Biochemist: How does a nanobody grip a surface where greasy side chains and exposed backbone lie between charges of opposite sign? That is the problem posed by this ACT domain-containing protein from Dyadobacter.

The target sequence is: MNTHQLNIIYPHQVNLYKITSTVESVNGARIKYLNFRLTGKDFVGTLVVETSDKSGLKAIIKRMRATKVLASVINIRC

The starting nanobody is: EVQLVESGGGLVQPGRSLTLSCAASGFTVSSYNMGWYRQAPGKQRELVAAIIREYPFYADSVKGRFTISRDNAKNSIYLQMNSLRPEDTALYYCAKDRYGIDSFTLDEDYDYWGQGTQVTVSS

The two are predicted to dock like this:
């Protein structure tokens, strides 16, 4: 099991379930923690995910990029 | 031609402050996500701080002590480092992401790096 902290910016018009469903679409991925706050026109915050292997993070990032709803993602080591 | 030139490093005592500068040419800093990375001898390069669109992000080890900022008129980014510790000793790099302000993911997404500026914190 691998734990990753992601810093997420997404537009306030995007429902949170879009973020969470993208993570959970990856086999073996689980959300451990999230905290987002509205800052201007965006939600900004932290998402901690757990994956069964290191390839899971890359799959999450690829799918987040494909959704076109996210502004940015940073992986900060947990 | 894209260039990133870091400056402002030096030898300082623990608890002191330094300000690092990164002057960019060949692109507009406000159009890309920008970051500060550091590498100590024998260690992997690690993210210190990033400015993503208008939002600053920090590694846990520097949160509350370091501040990233951008000056669009000077086409530059800065890293204000306060309360410096010996473990902050490293070569500090400025980096530009590949994709522009809509995307920043992992270290491999940065396509241009400066030469680095050395910060040494020692008594």
């Amino acid at each position: 099991m691998n734990t990753h902290q992601l810093n997420i910016i997404y537009p306030h018009q995007v429902n949170l379930y879009k973020i969470t469903s993208t993570v959970e679409s990856v086999n073996g991925a689980r959300i451990k923690y999230l905290n987002f706050r509205l800052t201007g026109k965006d939600f900004v915050g932290t998402l901690v995910v757990e994956t069964s292997d290191k390839s899971g993070l890359k799959a999450i990032i690829k799918r987040m990029r494909a959704t076109k709803v996210l502004a940015s993602v940073i992986n900060i080591r947990c | 031609e894209v260039q990133l030139v870091e400056s402002g490093g030096g030898l300082v005592q623990p608890g002191r402050s330094l300000t690092l500068s990164c002057a960019a040419s060949g692109f507009t800093v406000s159009s890309y996500n920008m970051g500060w990375y550091r590498q100590a001898p024998g260690k992997q390069r690690e993210l210190v701080a990033a400015i993503i669109r208008e939002y600053p992000f920090y590694a846990d080890s520097v949160k509350g002590r370091f501040t990233i900022s951008r000056d669009n008129a000077k086409n530059s980014i800065y890293l204000q480092m306060n309360s410096l510790r010996p473990e902050d000793t490293a070569l500090y790099y400025c980096a530009k992401d590949r994709y522009g302000i809509d995307s920043f993911t992992l270290d491999e997404d940065y396509d241009y790096w400066g030469q680095g500026t050395q910060v040494t914190v020692s008594s």

Structural biologist: All structures and binding outcomes here are computed, not measured. Initially, the binder's CDR2 loop covers the target's strands around I9, V44 and I74, with binder R53 forming a salt bridge to target D42. In CDR3, T105 pairs with the backbone of target V73, and D109 with the charge of target R65, on a helix.

Biochemist: The first trial combines Y55H in CDR2 with T105F in CDR3. What happens?

Structural biologist: It scores far above the start and becomes the current lead. H55 keeps tyrosine's packing against target I9, T39, D42 and V44 and its hydrogen bond to D42, but loses the bond to T39's backbone. F105 extends the backbone pairing to target A71 and rests against S72. The pose shifts, bringing binder R53 against target P11 and D42, and binder D107 into backbone pairing with target V73. Either replacement could be responsible.

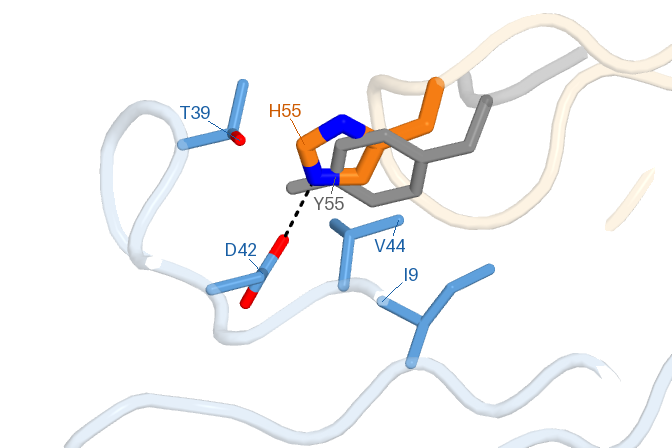
Y55H beside target I9, T39, D42 and V44, with the old side chain gray, the new one orange and target residues blue. Here and below, any dashes link polar atoms that lie close in one sampled model; some don't hold up in repeat predictions, and the text doesn't count them.

Biochemist: What about R53P in CDR2 with D107K in CDR3?

Structural biologist: Predicted binding is far worse, and the binder cannot be placed reliably. Proline cannot supply R53's salt bridge to target D42, while lysine reverses a charge beside target I74 and N75. Both are plausible costs.

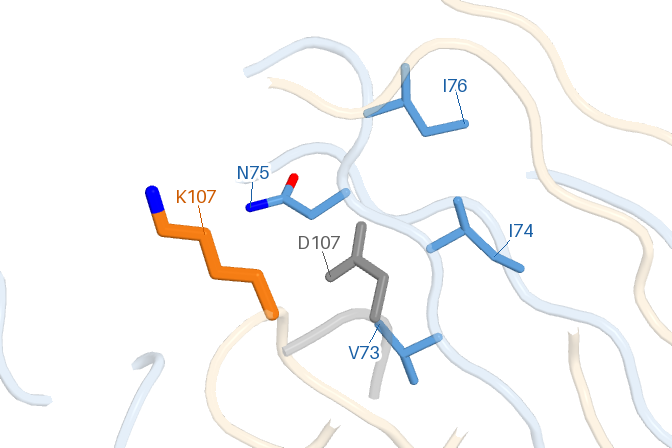
D107K laid onto the earlier design's pose, with target V73, I74, N75 and I76.

Biochemist: And F57L in CDR2 with L106S in CDR3?

Structural biologist: This pair is predicted to bind better and is carried forward. L57 covers target I9 and I74 as phenylalanine did. S106 stays against target I61, trading contact with V73 for a hydrogen bond to R65. Binder E108 gains a salt bridge to that arginine and binder F104 reaches target V69, though D107's backbone pairing goes. Polar partners for the arginine may explain the gain, but neither replacement is isolated.

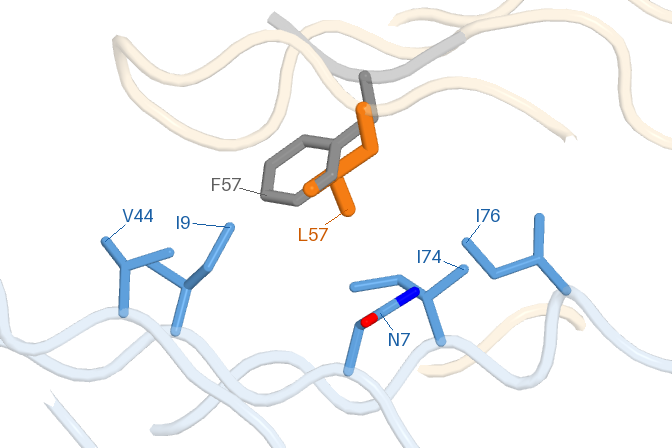
F57L among target N7, I9, V44, I74 and I76.

Biochemist: How does H55Y with F105S fare?

Structural biologist: It scores far below the current lead. Y55 recovers the bond to target T39's backbone but loses hold of D42. S105 preserves the backbone pairing without covering target S72, and binder R53 and L57 also lose packing. Backbone bonds alone seem insufficient.

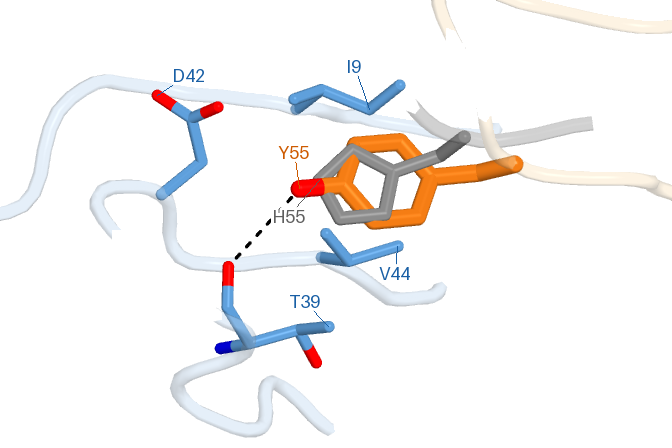
H55Y with target I9, T39, D42 and V44.

Biochemist: Suppose I52L, in CDR2, accompanies F105T.

Structural biologist: By the model, that is much less likely to bind. L52 still meets target I9 and I74 and adds S72. T105 keeps the backbone pairing and hydrogen-bonds to target S72 instead of packing there. Binder L57 leaves target I9, and E108's bridge to target R65 breaks. A new polar bond may be poor compensation for a broad ring.

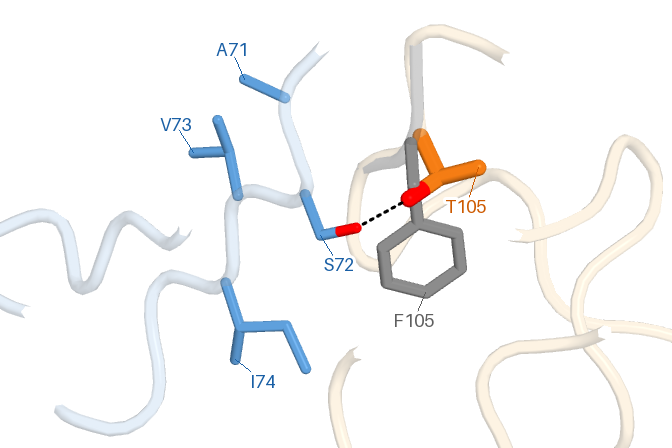
F105T alongside target A71, S72, V73 and I74.

Biochemist: What do F105S and S106L do together?

Structural biologist: They score far below the current lead. In a shifted pose, S105 loses the backbone pairing and only grazes the target. L106 retains target I61 but has no hydroxyl for R65, which also loses binder E108. New contacts from binder Y99 and F104 apparently cannot make up the difference.

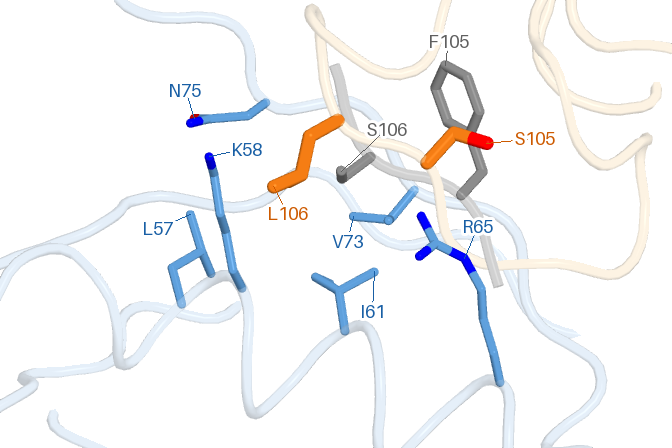
F105S and S106L, with the old binder laid onto the new pose, near target I61, R65, V73 and N75.

Biochemist: What of N33R in CDR1 and A59Y in CDR2?

Structural biologist: The design is predicted to bind much worse. The original residues only brush target S72 and I76, respectively. R33 now lies against target V73, while Y59 hardly reaches target R77. The binder moves, separating its R53 from target P11 and its E108 from target R65. Extra bulk at the rim may disturb the established fit.

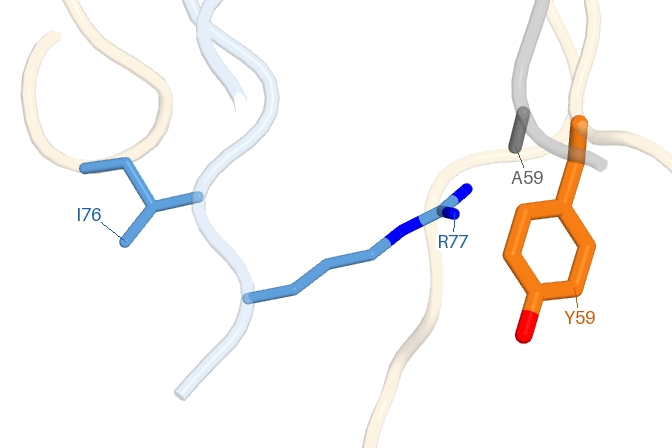
A59Y near target I76 and R77.

Biochemist: And the trial with F105L and S106D?

Structural biologist: It is far less likely to bind, by the model. L105 keeps the backbone bond to target V73 but lets go of A71 and S72. Aspartate might seem a natural partner for target R65, yet D106 scarcely meets it or I61, and binder E108's bridge disappears. Another acid may be unwelcome in this already acidic loop.

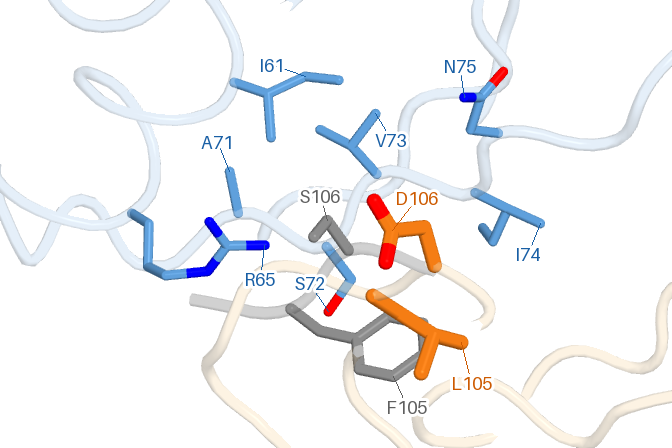
F105L and S106D with target I61, R65, A71, S72 and V73.

Biochemist: Further along CDR3, how do D107E and D109P compare?

Structural biologist: They score far below the current lead. The longer E107 slips off target I74, and P109 forfeits the salt bridge to target R65. Binder F104 and F105 also lose interactions with target V73, which suggests a distorted loop, perhaps from proline's constrained backbone.

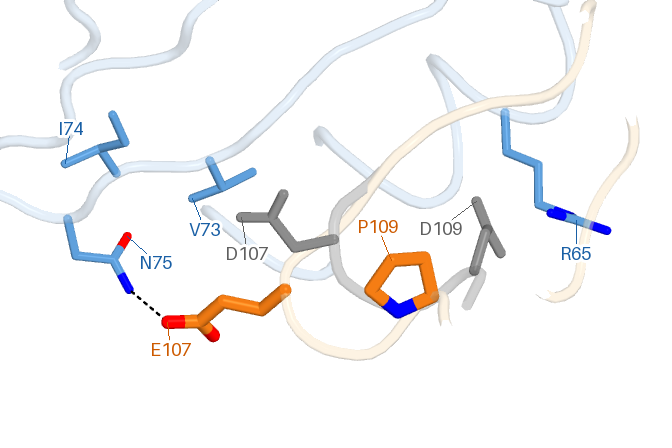
D107E and D109P near target R65, V73, I74 and N75.

Biochemist: What does Y110W, in CDR3, do alone?

Structural biologist: It scores above the current lead and takes its place. Neither tyrosine nor tryptophan touches the target consistently, so the contacts do not explain the gain.

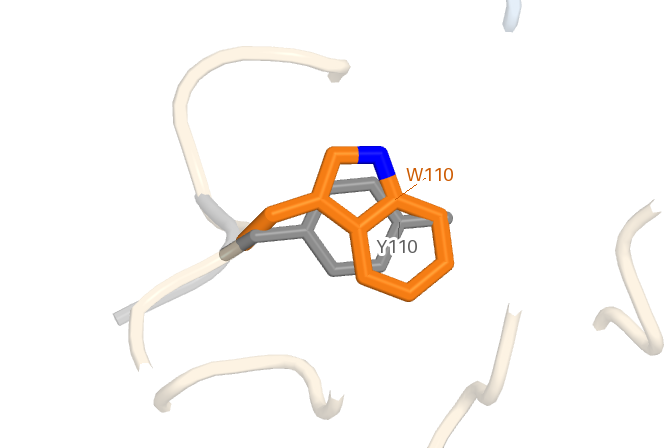
Y110W, with no target residue close enough to be drawn.

Biochemist: With W110 present, what comes of F105S and S106L?

Structural biologist: Again, predicted binding is far worse. S105 holds target V73's backbone but loses the bond to A71 and the ring's packing against S72 and I74. L106 touches target I61 and V73, while target R65 loses its bonds to binder positions 106 and 108. Since an earlier lead tolerated L106, I suspect F105S more.

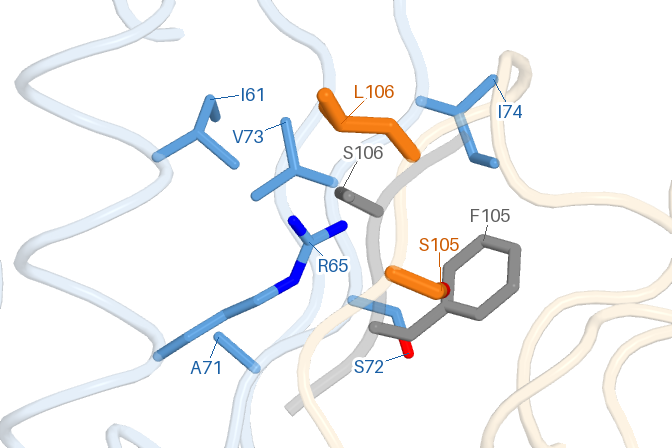
F105S and S106L beside target I61, R65, A71, S72, V73 and I74.

Biochemist: What if H55Y and F105T restore those starting residues?

Structural biologist: The result scores far below the current lead. Y55 keeps histidine's contacts and adds a bond to target T39's backbone, whereas T105 retains only the pairing with target V73. Salt bridges form to target K58 and R77, but binder E108 leaves target R65. The local losses point toward position 105, without proving it.

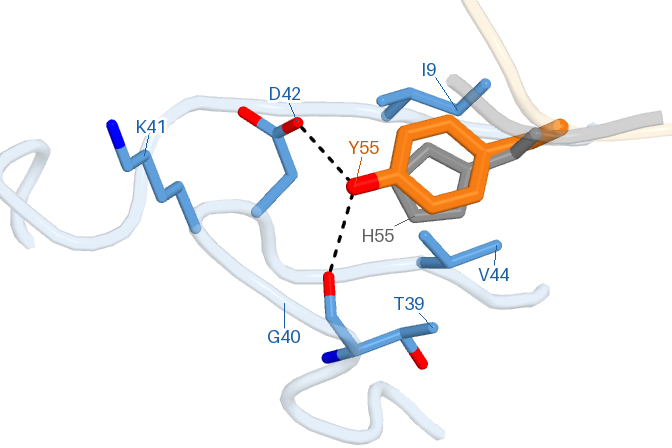
H55Y among target I9, T39, G40, K41, D42 and V44.

Biochemist: How about D102K and D109Q, both in CDR3?

Structural biologist: The model makes binding much less likely. Position 102 only skims target L70 with either side chain. Neutral Q109 loses the salt bridge to target R65, and binder F105 and S106 lose some packing. Making this loop more positive probably suits the nearby arginine poorly.

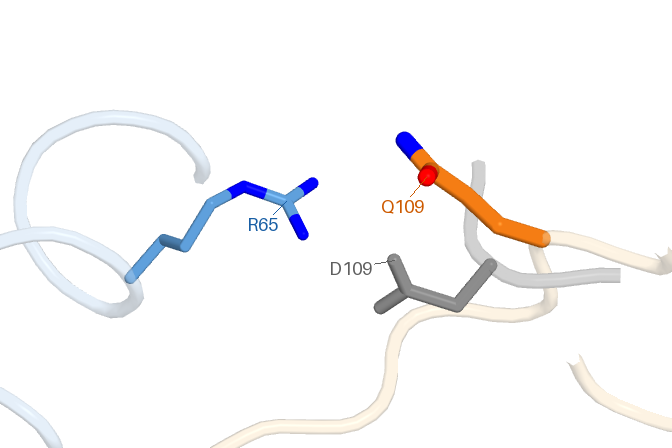
D109Q beside target R65.

Biochemist: And R53A in CDR2 with E108Y in CDR3?

Structural biologist: That design is predicted to bind far worse, with no dependable pose. The old side chains formed salt bridges to target D42 and R65, respectively. Both charges vanish together, so their contributions cannot be separated.

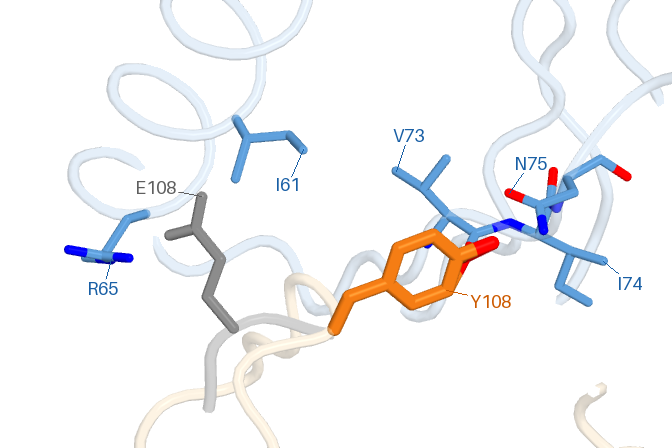
E108Y with target I61, R65, V73, I74 and N75.

Biochemist: What follows from D107V by itself?

Structural biologist: It scores far below the current lead. Valine still rests against target I74 but loses the hydrogen bond to N75's backbone. Binder F104 also leaves target V69, and binder E108 leaves target R65. Aspartate's polar contact may help position the surrounding loop.

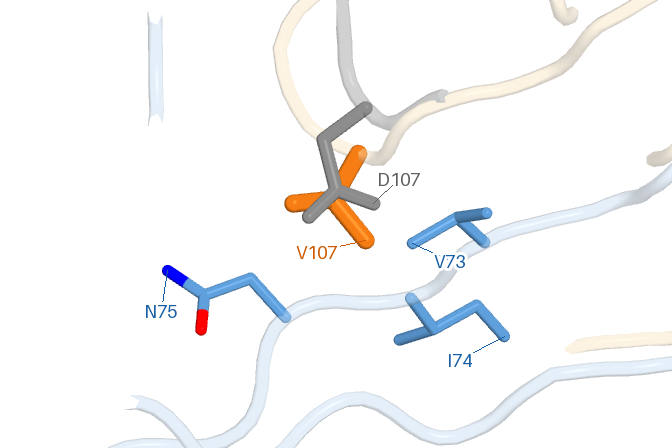
D107V next to target V73, I74 and N75.

Biochemist: And F104D with S106Y, in CDR3?

Structural biologist: Binding is far less likely, by the model, and no trustworthy pose emerges. F104 had nestled among target I61, M64, R65, V69 and V73, a mostly nonpolar patch where burying a carboxylate should be costly. Tyrosine may also crowd the spot where binder S106 bonded to target R65.

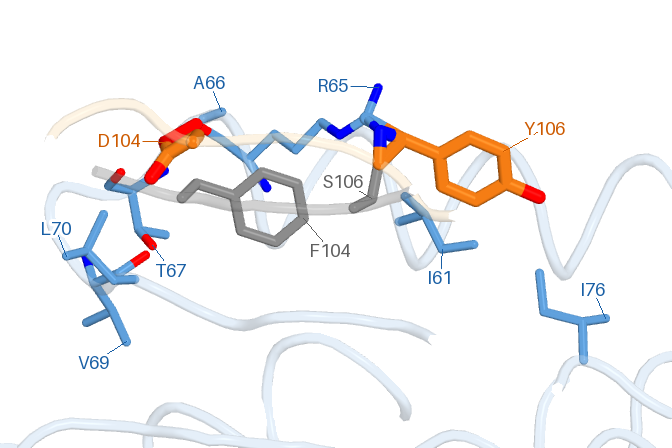
F104D and S106Y with target I61, R65, V69 and L70.

Biochemist: Which design comes out best overall?

Structural biologist: The one carrying Y55H, F57L, T105F, L106S and Y110W. It scores far above the start, and its interface is predicted with confidence.

Its sequence is: EVQLVESGGGLVQPGRSLTLSCAASGFTVSSYNMGWYRQAPGKQRELVAAIIREHPLYADSVKGRFTISRDNAKNSIYLQMNSLRPEDTALYYCAKDRYGIDSFFSDEDWDYWGQGTQVTVSS

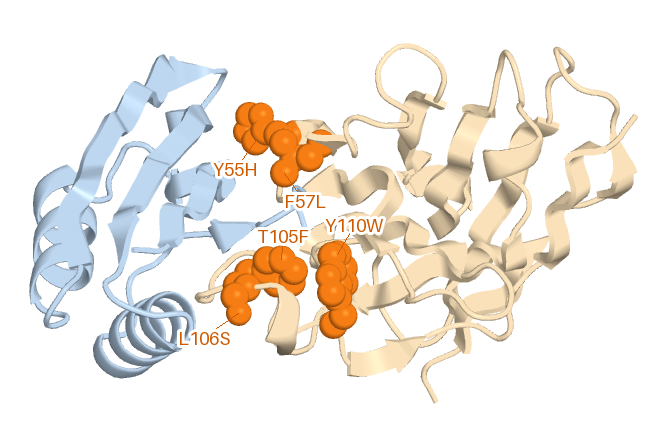
The whole final complex, with the target pale blue, the binder pale orange and side chains that differ from the start as orange spheres.

Biochemist: So what does this target want from a binder?

Structural biologist: In CDR2, the predictions favor nonpolar I52 and L57 over target I9 and I74, with positive R53 and hydrogen-bonding H55 at target D42. In CDR3, they favor aromatic F104 in the patch between helix and strand, and F105 covering target S72 and I74 while its backbone pairs with A71 and V73. Small, polar S106 and acidic E108 and D109 surround target R65, and binder D107 holds target N75's backbone. Binder W110 is favored for reasons the contacts leave open.

Most replacements come in pairs, so the individual evidence is firmest at 107 and 110. With that caution, the predictions argue against giving up the rings at 104 and 105, putting valine at 107, adding bulk at 33 and 59 together, or removing the charges that meet target D42 and R65.